Scientist: The target is TusB, a sulfurtransferase complex subunit from Planctobacterium marinum: MTTLHLLTSNQSFDRLTEQAFLVGPDDAIVLMAEGVYCAFSSKNLHRPVYVLNSDLSLRGLNPRDISGKLIDYNELIGLLTQFSRSISW

The starting design is a 92-residue minibinder: SQQFVLEVRPDPDDPNELIVAIRLKDDPDSEVSVRVDKDKNEQVFDITVGDVKLRVIVFKAPDGSLWAIIRSDNGSVVVVKLTPGSVFHFIN

Where do they meet?

Colleague: At a largely helical face of the target. Binder strand residues I57, F59, W67 and I69 cover a patch formed by the target's Y73, I77 and L80. The binder's R71 forms a salt bridge with target D55 and a hydrogen bond to Y73. Binder V77 rests on target M32 and A33, binder V79 on target L6 and L80, and binder D63 on target T81. All structures and binding effects here are a model's predictions, presumably reasonable guesses rather than measurements.

Scientist: Each candidate modifies the parent, meaning the best design so far. What comes of A61L with V77P?

Colleague: Predicted binding is weaker, and the model cannot place the binder with confidence. A61 only grazed the target's I77 and T81, while V77 lay against its M32 and A33. Proline lacks a backbone NH and may disrupt that strand, though the bulkier leucine could also contribute.

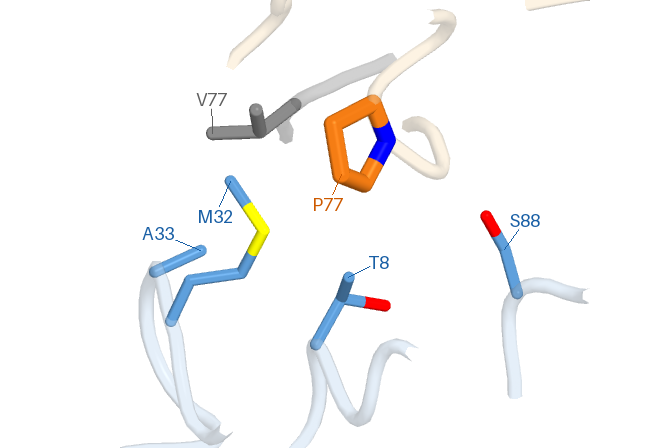
V77P beside target T8, M32, A33 and S88, with the old side chain gray, the new one orange and target residues blue. Throughout, dashed lines are the polar contacts of just the one model drawn; a bond that most other predictions lack is treated as absent in the text.

Scientist: What about R55E and F59L?

Colleague: Predicted binding is stronger, so this candidate becomes the parent. Leucine covers the target's Y73 and I77 as phenylalanine did, and binder position 55 has no lasting target contact with either charge. A smaller hydrophobe may fit better, but the contacts don't explain the gain.

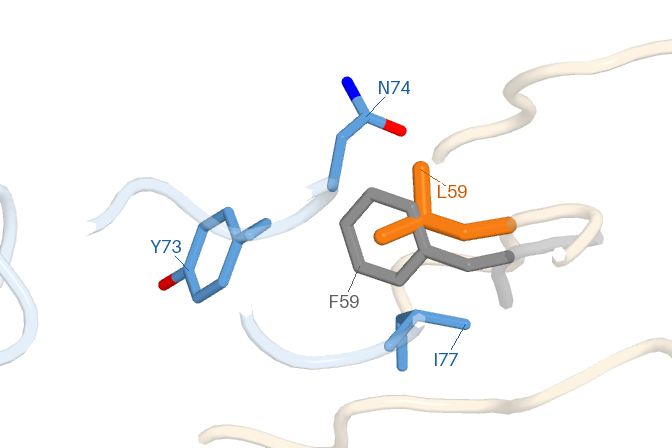
F59L with target Y73, N74 and I77.

Scientist: Suppose we combine I69F and R71N.

Colleague: Predicted binding is much weaker, with no reliable pose. These strand neighbors both met the target's Y73, with I69 also touching its I77 and R71 pairing with its D55. Asparagine lacks arginine's reach and charge, and phenylalanine may crowd the patch.

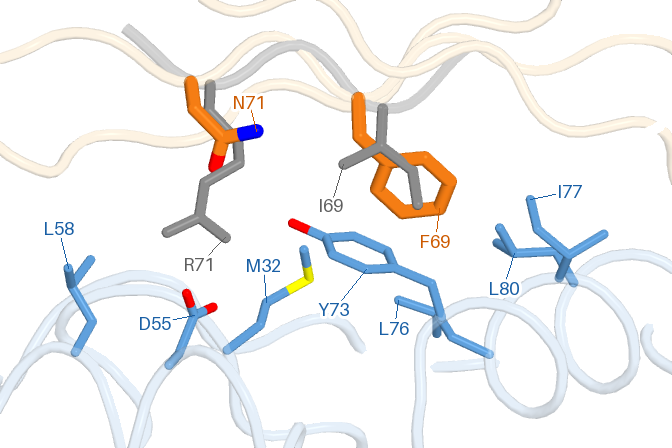
I69F and R71N amid target M32, D55, L58, Y73, L76, I77 and L80.

Scientist: And A61Q with R71Y?

Colleague: Again, predicted binding is far weaker and the placement uncertain. Tyrosine can form hydrogen bonds, but not arginine's salt bridge to target D55. Glutamine also adds polar bulk where alanine skimmed the target's I77 and T81, so either could matter.

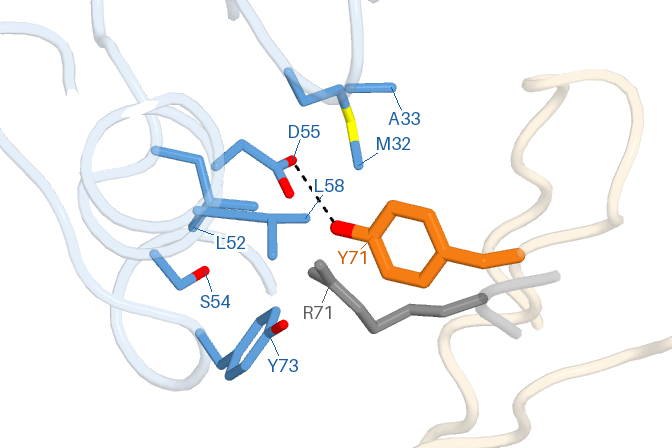
R71Y with target M32, A33, L52, S54, D55, L58 and Y73.

Scientist: How does L59I with R71F fare?

Colleague: Predicted binding drops sharply, and no dependable complex emerges. Isoleucine reshapes the side chain lying on target Y73 and I77, while phenylalanine can make neither of arginine's polar bonds. The recurring loss of R71 suggests it matters, although it never changes alone.

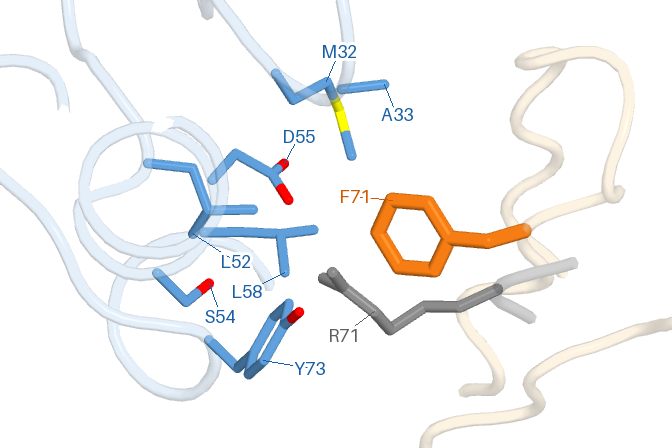
R71F with target M32, A33, L52, S54, D55, L58 and Y73.

Scientist: What do G75E and F88L do?

Colleague: They give stronger predicted binding, and both carry forward. Glycine hardly reached the target's A33 and R59, whereas glutamate lies along its L58 and forms a salt bridge with R59, despite the like charge of target E34 nearby. Binder W67 gains target T81 and binder S76 gains a hydrogen bond to target Y73, while binder V77 leaves M32 and A33. Position 88 holds no regular target contact, so the salt bridge is a plausible, unproven cause.

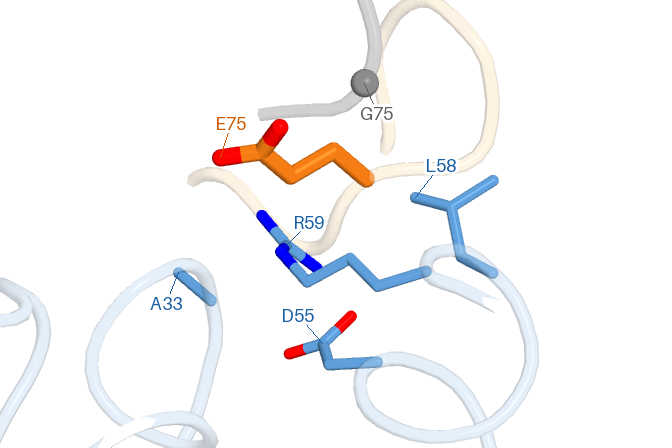
G75E with target A33, D55, L58 and R59, the old binder overlaid on the new pose.

Scientist: Take L59M with I69L.

Colleague: Predicted binding is much weaker. Methionine keeps the target's Y73 and I77 but loses its N74, which L59 touches in this parent. Position 69 still meets Y73, though binder S76 loses its hydrogen bond there. Both substitutions stay hydrophobic, so shape seems to count on this patch.

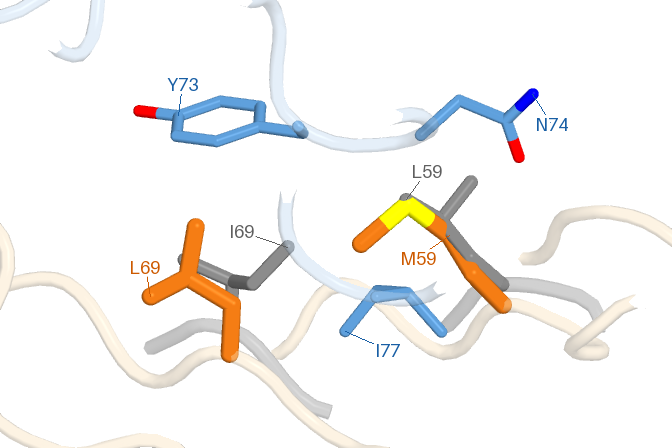
L59M and I69L against target Y73, N74 and I77.

Scientist: What happens with I69A and E75D?

Colleague: The prediction is for far weaker binding. Aspartate, a carbon shorter than glutamate, only brushes the target's L58 and R59, and their salt bridge with the binder at R59 is gone. Alanine still touches target Y73, with less surface to offer. Binder L59 loses target N74 and binder S76 its bond to Y73. R71 recovers a salt bridge to target D55 that the parent lacks, evidently without compensating.

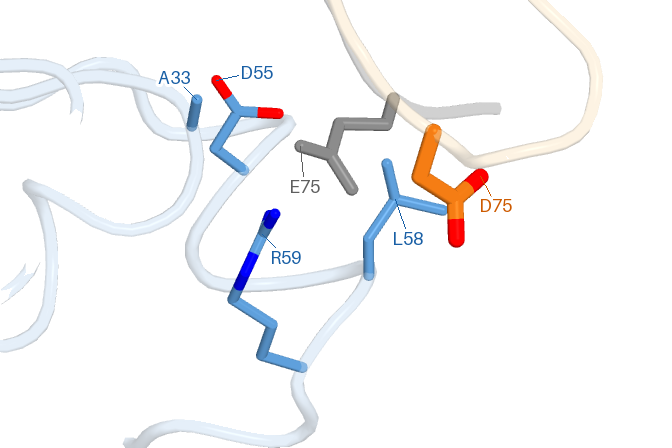
E75D with target A33, D55, L58 and R59.

Scientist: How about the loop substitutions P62L and D73L?

Colleague: Predicted binding weakens. Proline grazed the target's G78 and aspartate its L58, but neither leucine settles against the target, so the added hydrophobic surface may go unused. Binder R71 regains target D55 and binder V77 regains target M32, while the S76 hydrogen bond to target Y73 disappears.

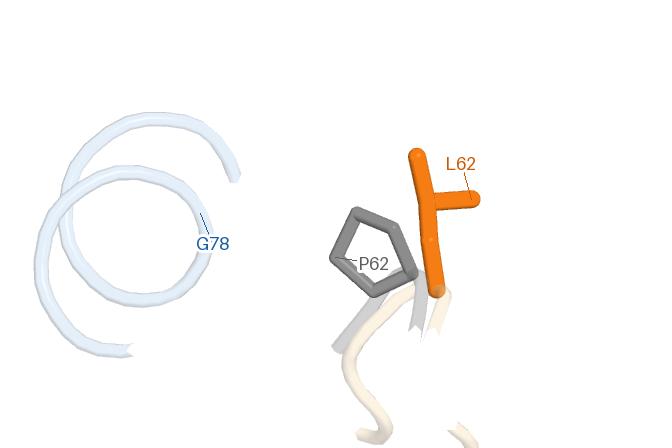
P62L near target G78.

Scientist: And L59Y with D73M?

Colleague: Binding is predicted to be weaker. Tyrosine covers the target's Y73 and I77 but misses its N74, and methionine skims target L58 just as aspartate did. Together with the earlier phenylalanine, this hints that leucine suits position 59 better than a ring.

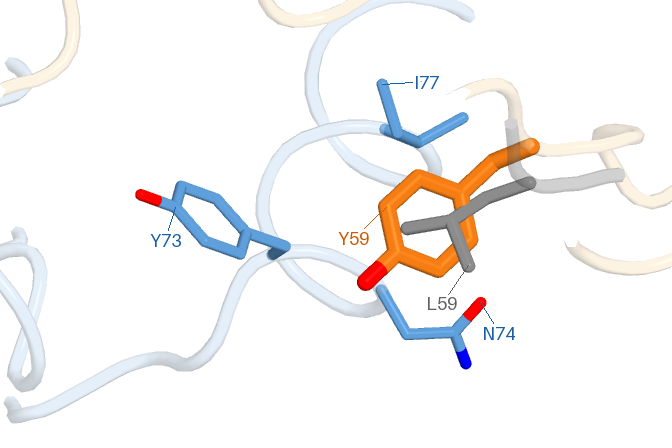
L59Y with target Y73, N74 and I77.

Scientist: What is the result of D11S with S76F?

Colleague: Stronger predicted binding, making this the new parent. S76 made hydrogen bonds to the target's D55 and Y73, including a backbone bond to D55. Phenylalanine gives those up and rests on target M32. Loop position 11 stays clear of the interface, so covering the nonpolar methionine is the likelier explanation, though the pair isn't separated.

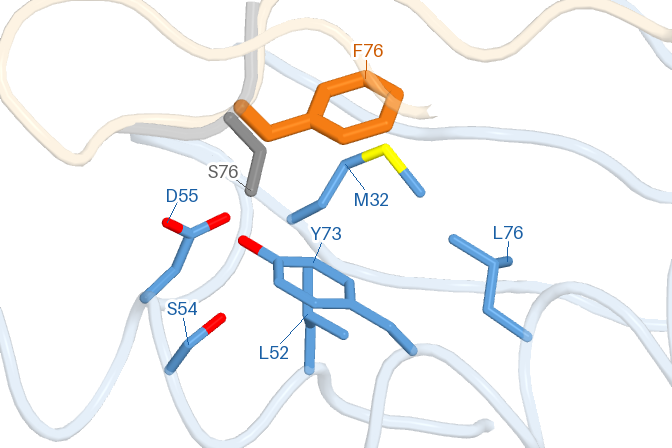
S76F among target M32, L52, S54, D55, Y73 and L76.

Scientist: Consider D63M with E75D.

Colleague: Predicted binding is far weaker, and the binder shifts position. Position 63 lets go of target T81, and position 75 loses target A33, L58 and the R59 salt bridge. Binder L59, R71 and F76 also lose their packing on target N74, Y73 and M32, respectively. R71 pairs with target D55 but nears the positive R59, and binder V77 returns to M32. As before, aspartate looks too short at 75.

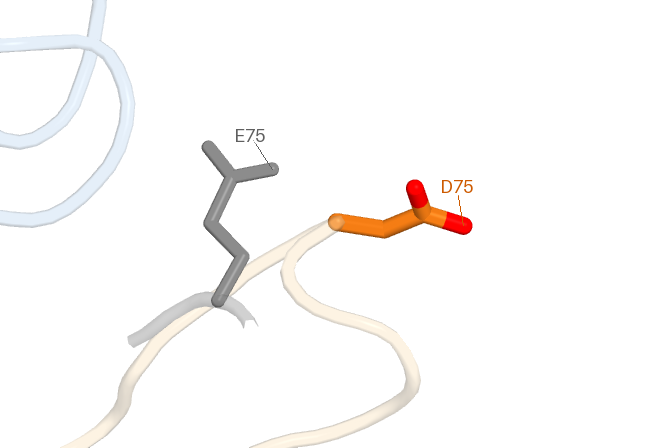
E75D with the old binder overlaid on the new pose and no target residue near enough to draw.

Scientist: What about D63I and R71M?

Colleague: Much weaker binding is predicted, with no trustworthy pose. D63 sat against target T81, and R71 both lay on target Y73 and hydrogen-bonded to it. Methionine has length but lacks arginine's polar tip. Since this parent has no R71 salt bridge, arginine's value may extend beyond pairing with target D55, although isoleucine could share the blame.

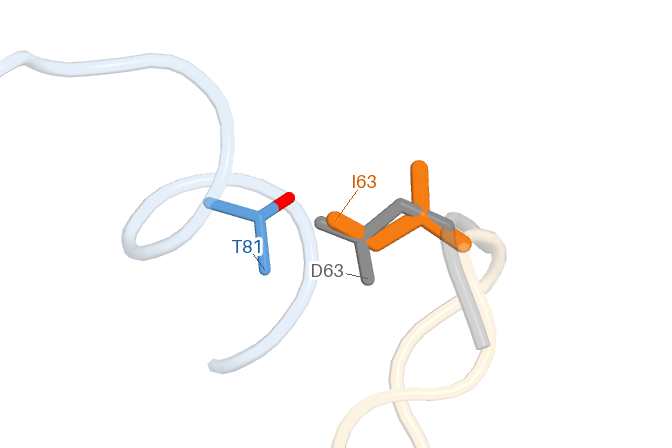
D63I beside target T81.

Scientist: And L59R with A61G?

Colleague: Predicted binding falls steeply, and the model finds no convincing placement. Arginine brings a charge to where leucine covered the target's Y73, N74 and I77, which is probably costly. Glycine removes the methyl that skimmed target I77 and T81, and may loosen the strand.

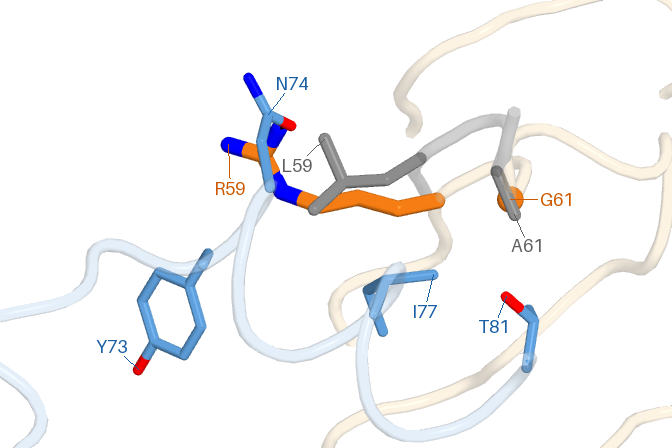
L59R and A61G with target Y73, N74, I77 and T81.

Scientist: What follows from P62G and D63N?

Colleague: Predicted binding strengthens, and both join the parent. Glycine gives up proline's contact with target G78, while asparagine rests on target T81 as aspartate did. The loop may benefit from more freedom or from shedding a charge, but no new contact accounts for it.

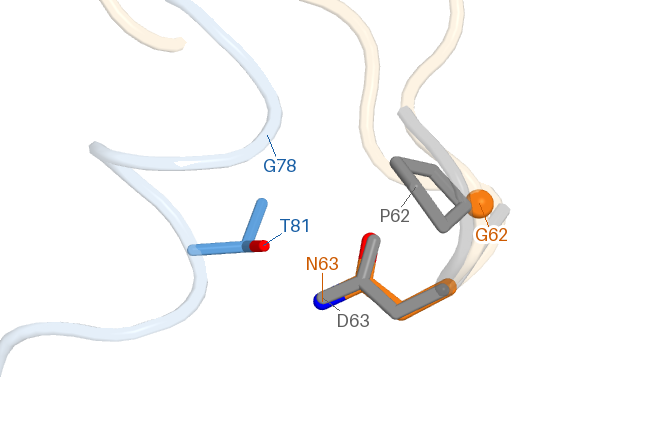
P62G and D63N with target G78 and T81.

Scientist: How do Q2D and F76Y compare?

Colleague: Predicted binding is much weaker. In this parent F76 lies on the target's M32 and L52, whereas tyrosine keeps M32 but trades L52 for target T8. Binder L59 loses target N74, and binder E75 loses target A33. Position 2 has no persistent target contact, so I suspect the added hydroxyl fits poorly in this nonpolar spot.

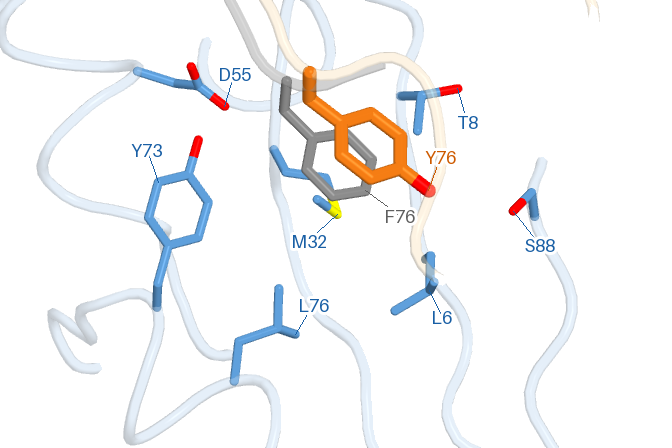
F76Y with target L6, T8, M32, D55, Y73, L76 and S88.

Scientist: And Q2D paired with D73E?

Colleague: Predicted binding is about the same, so the parent stays. Position 2 remains off the interface, and either acid at 73 just grazes target L58. Q2D appears tolerated, which points to F76Y as the trouble in the previous candidate.

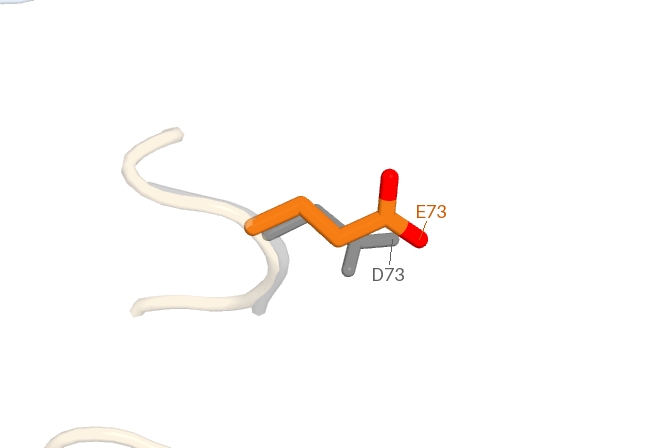
D73E, with no target residue close enough to show.

Scientist: What about S30T with D73E?

Colleague: Here predicted binding is weaker. Neither residue at loop position 30 engages the target, and position 73 loses its faint touch on target L58. D73E seemed harmless with Q2D, so S30T or the combination may be responsible, but the contacts say little about why.

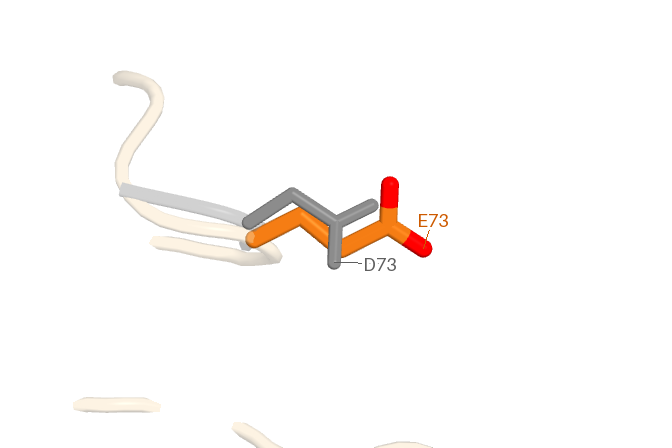
D73E, with no target residue within drawing range.

Scientist: What do I69V and F76W give?

Colleague: Far weaker predicted binding. Valine still meets target Y73, but tryptophan holds neither of phenylalanine's partners, target M32 and L52, perhaps because it is too large. Binder L59, R71 and E75 lose their packing on target N74, Y73 and A33, respectively. R71 pairs with target D55 while approaching the like-charged R59, and the binder's own N74 picks up target L58.

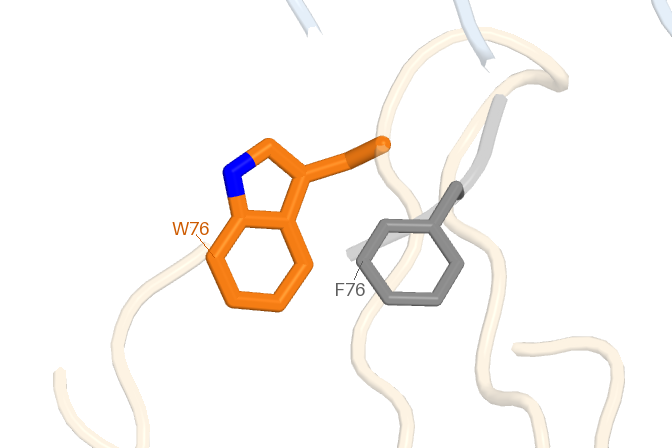
F76W with the old binder overlaid on the new pose and no target residue close enough to draw.

Scientist: So which design is best overall?

Colleague: The one carrying D11S, R55E, F59L, P62G, D63N, G75E, S76F and F88L: SQQFVLEVRPSPDDPNELIVAIRLKDDPDSEVSVRVDKDKNEQVFDITVGDVKLEVIVLKAGNGSLWAIIRSDNEFVVVVKLTPGSVLHFIN

Its predicted binding is much stronger than the starting design's, and the model is confident in its interface.

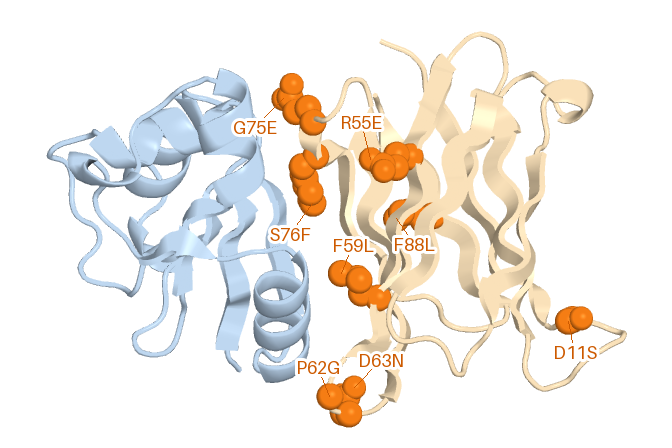
The final complex, with the target pale blue, the binder pale orange and side chains that differ from the start as orange spheres.

Scientist: What does this target want from a binder?

Colleague: The predictions favor well-fitted hydrophobic cover over the target's Y73, I77 and L80, supplied by binder I57, L59, W67, I69 and V79. Leucine does best at 59, where it also reaches target N74, and isoleucine at 69. They favor arginine at 71, lying on target Y73 in the best design, and a glutamate at 75 long enough to cross target L58 and pair with R59. Phenylalanine at 76 suits target M32 and L52, and a small polar residue at 63, following glycine, suits the edge at target T81.

They disfavor replacing R71, even though candidates that restore its salt bridge to target D55 do no better. They also argue against shortening E75, enlarging F76, putting a charge at 59 or proline at 77, and placing hydrophobes at loop positions 62, 63 or 73. Since the substitutions all come in pairs, each preference for a single position remains an inference.